Side-chain requirements of a minibinder against a cyanobacterial HEPN domain

The site on this HEPN domain-containing protein from Cyanophyceae posed a mixed chemical problem. Aromatic and aliphatic side chains lay among charged groups, amides and an exposed stretch of loop, so a binder had to cover nonpolar surface while supplying partners for the polar groups beside it. The binder was a 63-residue miniprotein. All structures and binding outcomes described here were computed, and none was measured.

Target sequence: MNKEQHNLLEKASQSLNAAEYLFKGGYNDFAVARAYYTMFYLASAILATEDLRFSKHSAVISFFGKEIIKTGKVPLKFHQYLKKSHDLRNLGDYGMPDAISCEETQTQITNAWEFLKFTQDYLGLNNTE

Starting binder sequence: NEMFSDPKFKRSFAEILAKYADRIANAPGGPYGPAAYKIRKKMHKELDPLFEHYGRLLTAAKQ

Computed backbone of the complex, before any changes:
């Protein structure tokens, strides 16, 4: 794993810890946004394995599906997590009261942890056992 | 259940929210319309570095 990928994994971990604290504080919209950034950084780290990198969020989401999922090496559910979290972050940005439930926020945080653990293994950082 | 026990974080968070509160509440088309959405996007851009900084501190504390 190169320096770029290491930095992206660090940013993902930092965003996920922020998401948990925001969720405990009752800020579901902000927590979901941080969970999305976690998934964005993880997808970007995996794309860097293929020497692909993008500043636009839509490009990361699109090329993650198009270039990574097609290889069969990354389960489809992580592309689904990335897309869902992006949609929920956009919904929360409108500021509507109760747009994102506590249950949905917890789901996004749980999914982000799952994606982080998969990505650490995929890039050869950790054996969690 | 106070996740924001750091007084410096609490102050910065509250200041950013207060900076945009009146503009959002008085936005043309109401507080949930397209104009308010644009103002919220600016608020989120100010909040992002705060959350990133705090996320770094939380991660370091776990080590």
């Amino acid at each position: 794993m190169n320096k770029e990928q290491h930095n992206l994994l660090e940013k993902a971990s930092q965003s996920l810890n922020a998401a948990e604290y925001l969720f405990k504080g009752g800020y579901n919209d902000f927590a979901v946004a941080r969970a999305y950034y976690t998934m964005f950084y993880l997808a970007s780290a995996i794309l860097a394995t293929e020497d692909l990198r993008f500043s636009k969020h839509s490009a990361v989401i699109s090329f993650f599906g198009k270039e990574i999922i097609k290889t069969g090496k990354v389960p489809l559910k992580f592309h689904q997590y990335l897309k869902k979290s992006h949609d929920l972050r956009n919904l929360g940005d409108y500021g509507m009261p109760d747009a994102i439930s506590c249950e949905e926020t917890q789901t996004q945080i749980t999914n982000a942890w799952e994606f982080l653990k998969f990505t650490q293994d995929y890039l050869g950082l950790n054996n969690t056992e | 259940n106070e996740m924001f026990s750091d007084p410096k974080f609490k102050r910065s968070f509250a200041e950013i929210l207060a900076k945009y509160a009146d503009r959002i509440a008085n936005a043309p088309g109401g507080p949930y319309g397209p104009a308010a959405y644009k103002i919220r996007k600016k608020m989120h851009k100010e909040l992002d570095p705060l959350f990133e900084h705090y996320g770094r501190l939380l991660t370091a504390a776990k080590q």

In the starting model, the binder's second helix made most of the contacts. Its L47 and F51 lay against target F30, its D48 and K41 formed salt bridges with target R34 and D93, and its T59 and K62 hydrogen-bonded to target N17. Binder Y32 and R40 met the target around G95, while the N-terminal loop and first helix covered target Y21, L22 and Y27. Each step introduced mutations into the running best and was judged against it.

In step 1, N1Q+A25K appeared to improve predicted binding greatly. Binder N1, in the N-terminal loop, had rested on target K24 and hydrogen-bonded to its backbone, whereas Q1 made no lasting contact. Position 25, in the first helix, had none as either alanine or lysine, and binder K41 stopped packing against target D93. These contacts did not explain the gain. The variant became the running best.

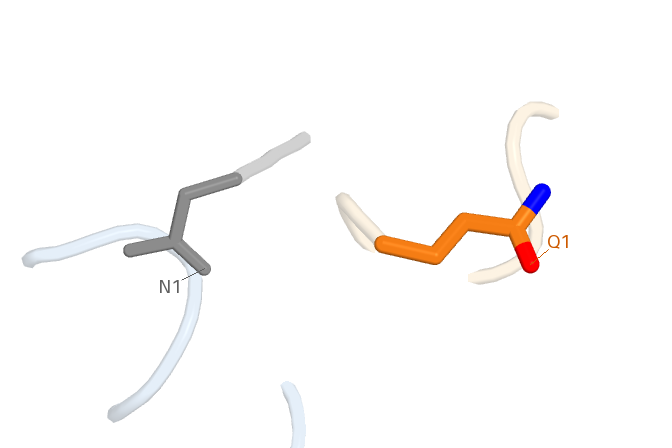
N1Q, with the earlier binder overlaid on the variant's pose and no target residue near enough to draw; close-ups show old side chains in gray, new ones in orange and target residues in blue. Only one of the repeated predictions is pictured each time, with dashes for its possible hydrogen bonds; a bond that most other predictions lack is treated as absent in the text.

In step 2, the R40N+D48K variant, set against the running best, was predicted to be a much weaker binder. In the second helix, R40 had lain along target Y94 and G95 and hydrogen-bonded to the Y94 backbone, while D48 had paired with target R34. The variant could not be placed reliably on the target. Asparagine may have been too short to replace the arginine, and lysine would have brought a positive charge toward R34.

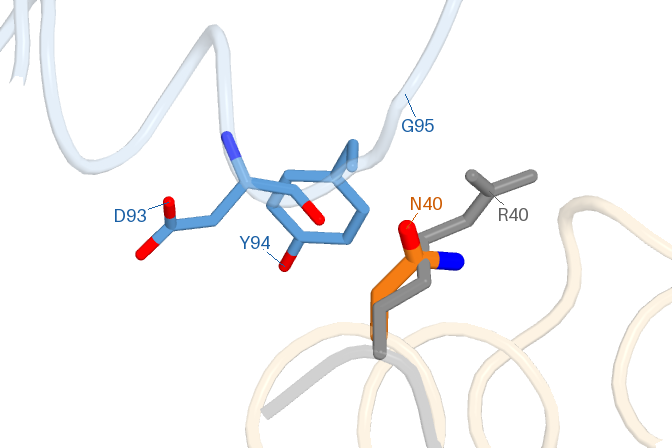
R40N overlaid on the earlier design's pose, with target D93, Y94 and G95.

Introduced in step 3, Y32W+R56V gave a computed affinity that was severely compromised. Binder Y32, in the loop between the helices, had covered target G95, M96 and P97, and R56 in the second helix had leaned on target Q14. No dependable model of the complex emerged, so a poor fit of the larger indole could not be distinguished from an effect of the short, branched valine.

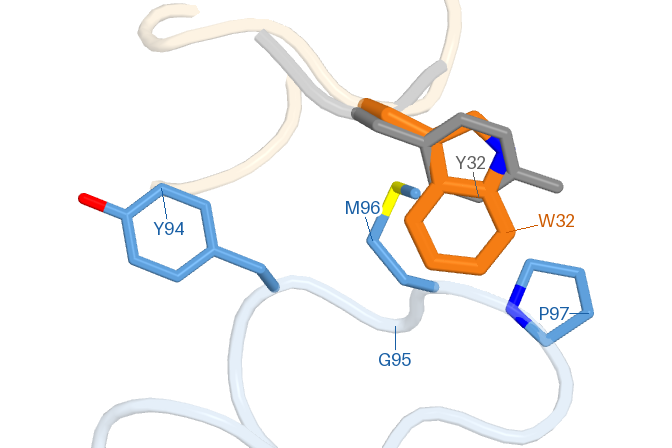
Y32W overlaid on the earlier design's pose, with target Y94, G95, M96 and P97.

In step 4, F51M+T59L appeared to impair modelled binding sharply. Binder F51 had spanned target L22, F30 and R34; methionine kept L22 and R34 but lost F30, which binder M43 now touched. Leucine at 59 exchanged packing on target Q14 and a hydrogen bond to N17 for contact with S13, and binder K62 no longer packed against N17. Losing either the aromatic contact or the threonine hydroxyl could have been responsible.

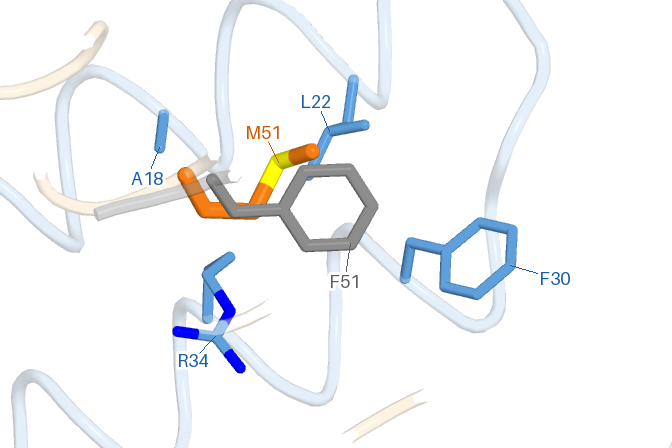
F51M with target A18, L22, F30 and R34.

The Q1L+D48N variant of step 5 was expected to bind far more weakly than the running best. Leucine at the previously free N-terminus only grazed target Y21, which binder E2 also contacted. At position 48, the neutral amide reduced the salt bridge with target R34 to a hydrogen bond. This suggested that the negative charge mattered, although its loss was not tested alone.

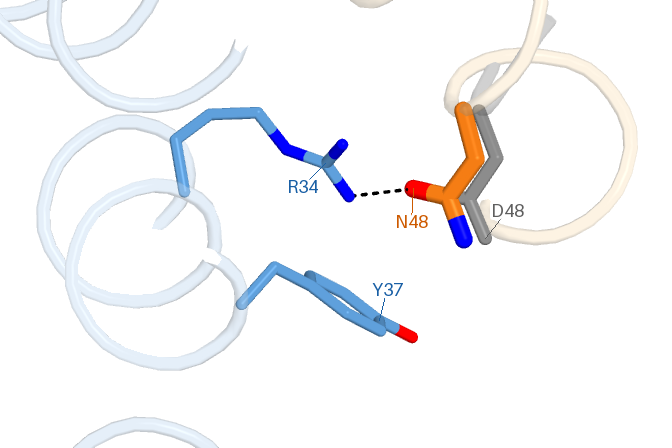
D48N with target R34 and Y37.

In step 6, E52F+R56Q lowered the predicted affinity substantially. Binder E52, in the second helix, had only brushed target R34 and Y41, whereas phenylalanine settled against target K11 and Q14. Glutamine at 56 retained the arginine's contact with Q14. The added packing offered no explanation for the decline, though the removal of two charged surface residues may have contributed.

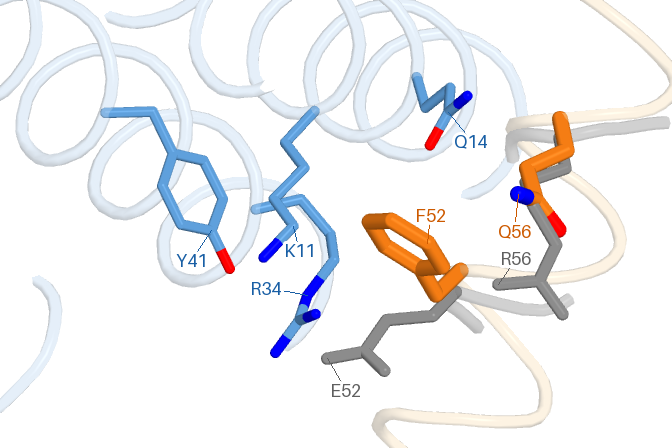
E52F and R56Q with target K11, Q14, R34 and Y41.

In step 7, L47I+R56I appeared to impair predicted binding severely. Binder L47 had packed against target F30 and R56 against target Q14, but the variant's position on the target was uncertain. Isoleucine branches next to the backbone and suits a helix less well than leucine or arginine, so either replacement might have disturbed the second helix or its fit.

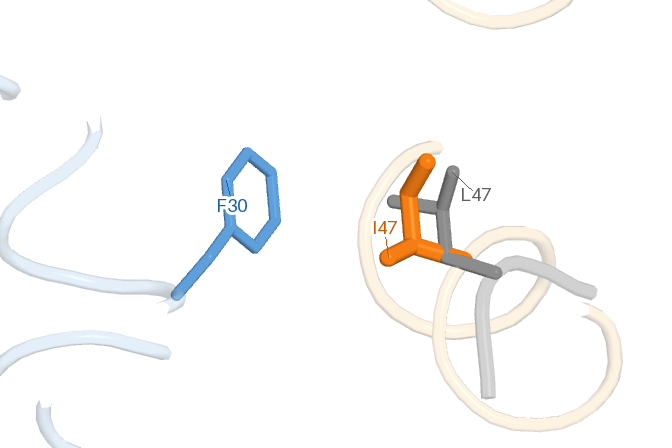
L47I with target F30.

In step 8, the F13Y+F51Y variant was modelled as a much weaker binder than the running best. F13, in the first helix, had contacted target Y27 and F30, and F51 had met F30 from the second helix. The complex could not be modelled with confidence. Each mutation added only a hydroxyl, which suggested that at least one of these sites lacked room or a partner for it.

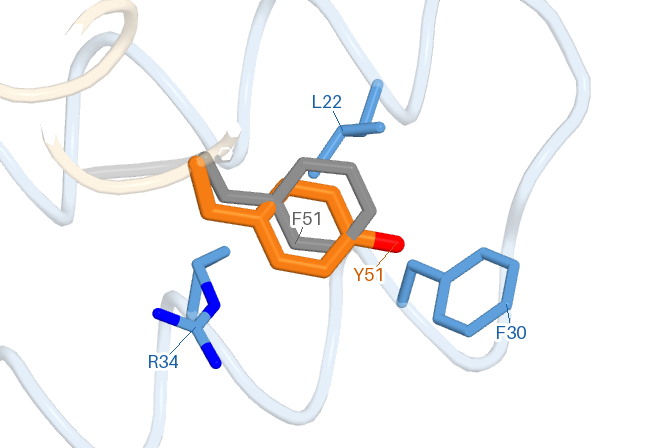
F51Y overlaid on the earlier design's pose, with target L22, F30 and R34.

Introduced in step 9, Y32M+K62M gave an expected affinity that was heavily compromised. Methionine at 32 still reached target G95 and M96 but lost P97, a residue well suited to stacking against an aromatic ring. Near the binder's C-terminus, K62 had packed on and hydrogen-bonded to target N17 and formed a salt bridge with target E20. Methionine, lacking the charged amine, kept only a glancing contact with N17.

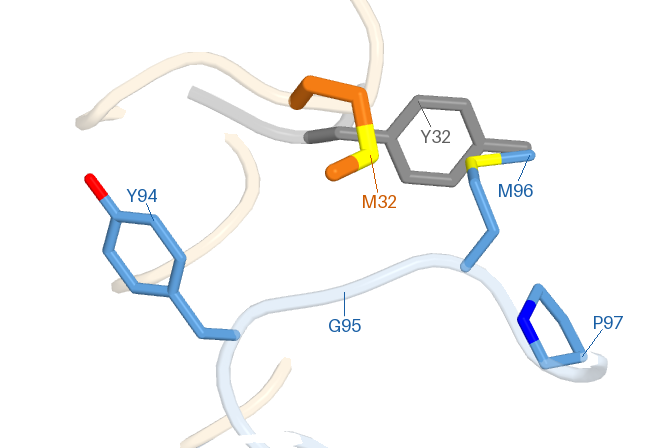
Y32M with target Y94, G95, M96 and P97.

In step 10, F13W+R40Y appeared to weaken computed binding greatly. No reliable pose showed what replaced the contacts of binder F13 with target Y27 and F30, or of R40 with target Y94 and G95. Tryptophan may have crowded the aromatic patch, and a rigid tyrosine may have been unable to reproduce the arginine's hydrogen bond to the target backbone.

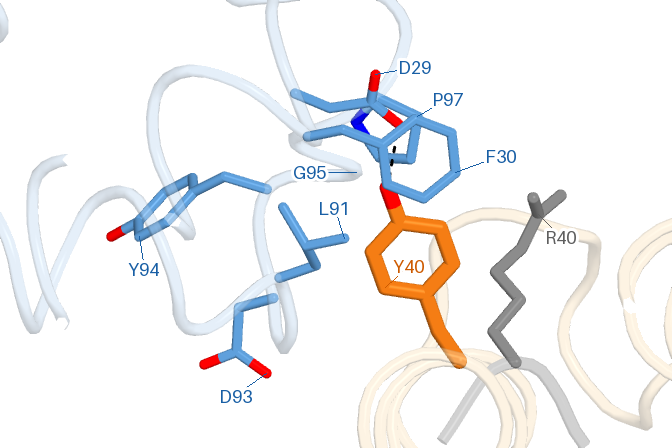
R40Y with target D29, F30, L91, D93, Y94, G95 and P97.

The Y32V+D48N variant of step 11, set against the running best, was a far weaker binder in the prediction. Valine retained only target M96 from the loop surface that tyrosine had covered, and asparagine again offered target R34 a hydrogen bond in place of a salt bridge. Binder K62 also lost its pairing with target E20. A new contact between binder M43 and target F30 evidently did not compensate.

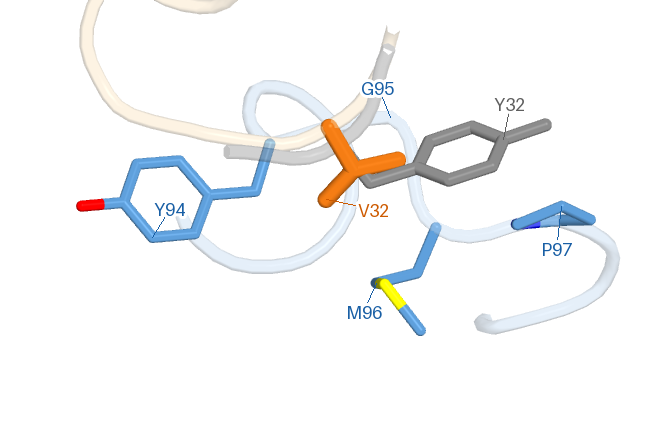
Y32V with target Y94, G95, M96 and P97.

In step 12, R40M+F51M gave a modelled affinity that was greatly reduced. The variant had no well-defined placement on the target. Methionine has no side-chain donor to replace the hydrogen bond from binder R40 to the target Y94 backbone, and at position 51 it had already missed target F30 in step 4. Either shortcoming was a plausible cause.

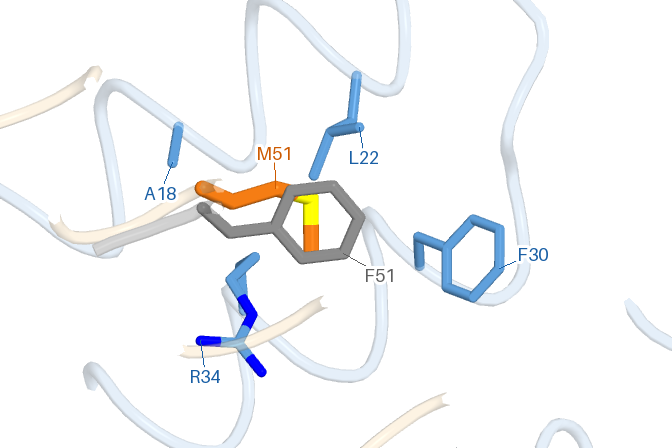
F51M overlaid on the earlier design's pose, with target A18, L22, F30 and R34.

In step 13, R56K+K62F appeared to impair predicted binding strongly. Lysine at 56 preserved both the positive charge and the contact with target Q14. Phenylalanine at 62 scarcely reached target N17 and gave up the hydrogen bond to it, along with the salt bridge to target E20. The visible losses thus lay at position 62, as with methionine there, although a cost from R56K could not be excluded.

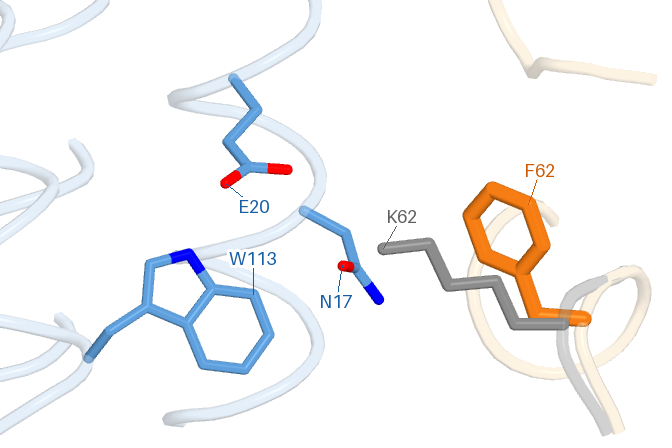
K62F with target N17, E20 and W113.

In step 14, the M3K+F4M variant was predicted to be a stronger binder than the running best. In the N-terminal loop, M3 had rested on target Y21 and F4 had touched it lightly, but neither replacement held a persistent contact. The contacts did not account for the improvement, which suggested only that this packing was dispensable. Both mutations were carried forward.

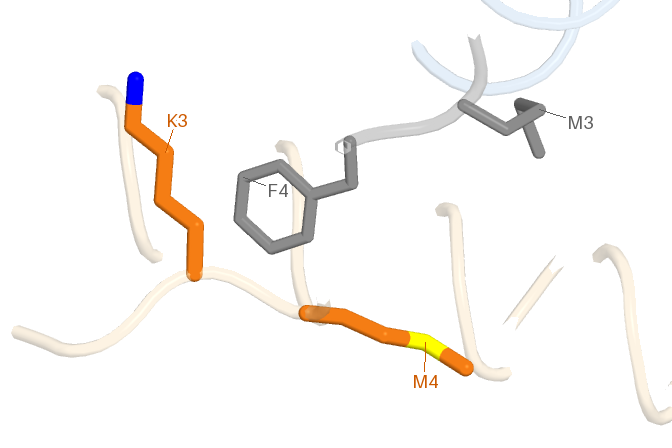
M3K and F4M, with the earlier binder overlaid on the variant's pose and no target residue near enough to draw.

Introduced in step 15, Y37R+Y54F gave a computed affinity that was essentially conserved. In the second helix, arginine took over the packing of binder Y37 against target D93 and Y94, and phenylalanine at 54 met target Y21 as tyrosine had. Binder M43 and H44 gained contact with target F30, H44 stopped packing on D93, and D48 gained a hydrogen bond to the target's own Y37. Neither binder hydroxyl seemed essential, and the running best was retained.

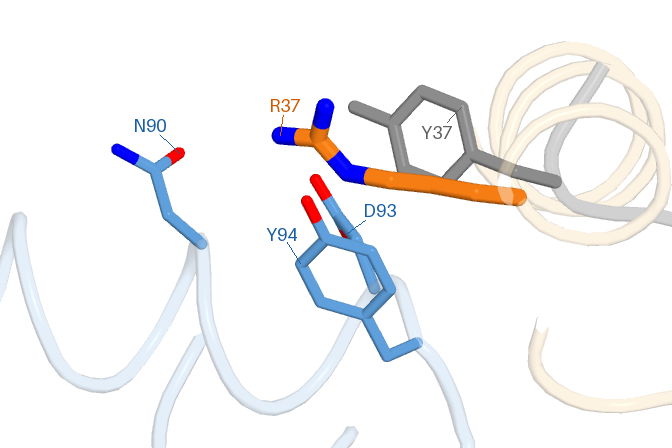
Binder Y37R with target N90, D93 and Y94.

In step 16, D6E+L47Y appeared to impair modelled binding. In the first helix, the longer glutamate turned a marginal contact with target Y21 into packing and a hydrogen bond. Tyrosine at 47 remained against target F30, where binder H44 joined it. The decline was not evident from these contacts, though a larger, more polar side chain may have fitted position 47 less well than leucine.

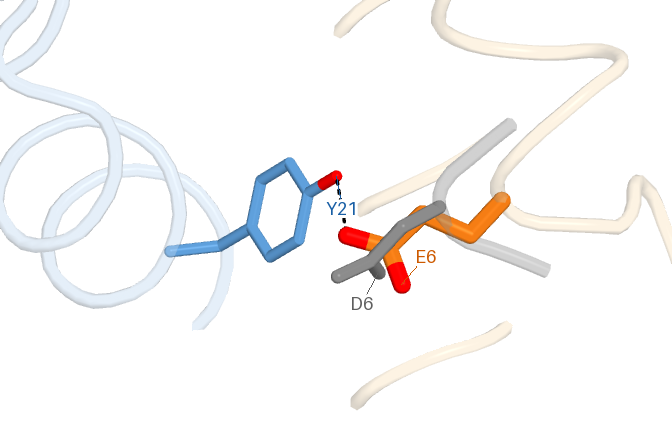
D6E with target Y21.

The F9V+Y37Q variant of step 17 was expected to be a much weaker binder than the running best. Binder F9, in the first helix, had packed against target Y21, which the smaller valine no longer held. Glutamine at 37 kept target Y94 but lost D93, both of which arginine had retained. Binder K62 also lost its salt bridge to target E20. The additions seen in step 15, at target F30 and Y37, recurred without offsetting these losses.

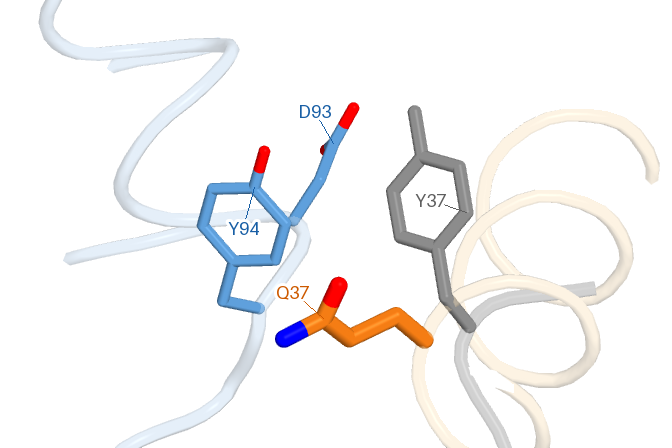
Binder Y37Q with target D93 and Y94.

In step 18, S12D+L17Q gave a predicted affinity that was greatly improved. Both positions lay in the first helix, where S12 had made no stable contact and L17 had only skimmed target F30. Neither new residue engaged the target steadily, but binder D48 gained a hydrogen bond to target Y37. That bond had also appeared in steps 15 and 17 without a net benefit, so the contacts left the gain largely unexplained. The variant became the running best.

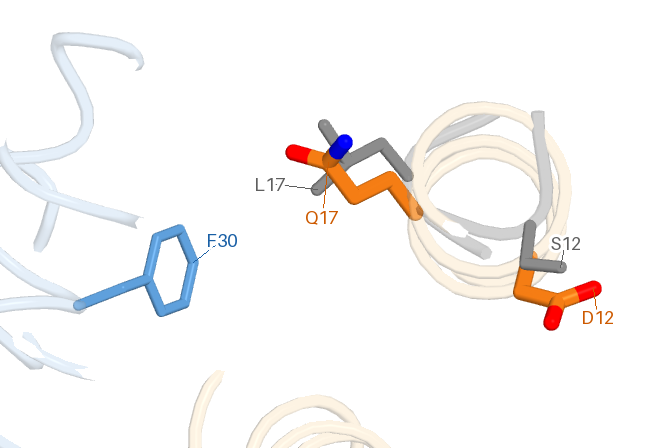
S12D and L17Q with target F30.

The best design overall carried N1Q+M3K+F4M+S12D+L17Q+A25K. It was predicted to bind far better than the starting design, and its interface was modelled with confidence. Its second helix was unchanged in sequence, and binder M4, D6 and F9 now gathered around target Y21, with D6 forming a hydrogen bond.

Final binder sequence: QEKMSDPKFKRDFAEIQAKYADRIKNAPGGPYGPAAYKIRKKMHKELDPLFEHYGRLLTAAKQ

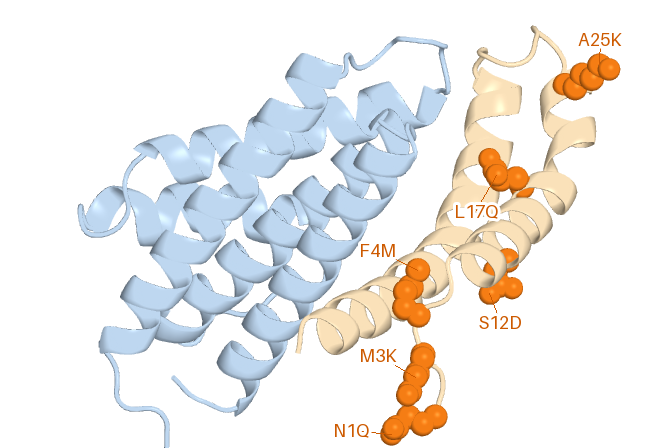
The final complex, with the target in pale blue, the binder in pale orange and side chains that differ from the start as orange spheres.

Because mutations came in pairs, the preferences of individual positions remained inferences. The predictions favored a nonpolar center of binder F13, L47 and F51 around target F30, with F9 against target Y21 and the ring of Y32 across target G95 to P97. Around this center they favored R40 for its hydrogen bond to the target Y94 backbone, a negative charge at 48 facing target R34, and the polar T59 and K62 at target N17. Binder K41 and H44 at target D93, and L58 at target N17 and Y21, also contributed contacts but were never varied. Position 37 accepted tyrosine or arginine, and position 54 either tyrosine or phenylalanine, while every variant that replaced R56 fared much worse.

The predictions argued against resizing the central nonpolar side chains or adding hydroxyls to them, neutralizing or reversing the charge at 48, and placing hydrophobic residues at 40, 59 or 62. Additional contacts alone were no guide to improvement. The modelled gains came from mostly polar or charged replacements in the N-terminal loop and first helix, at the margins of the interface or away from it, with the central side chains left intact.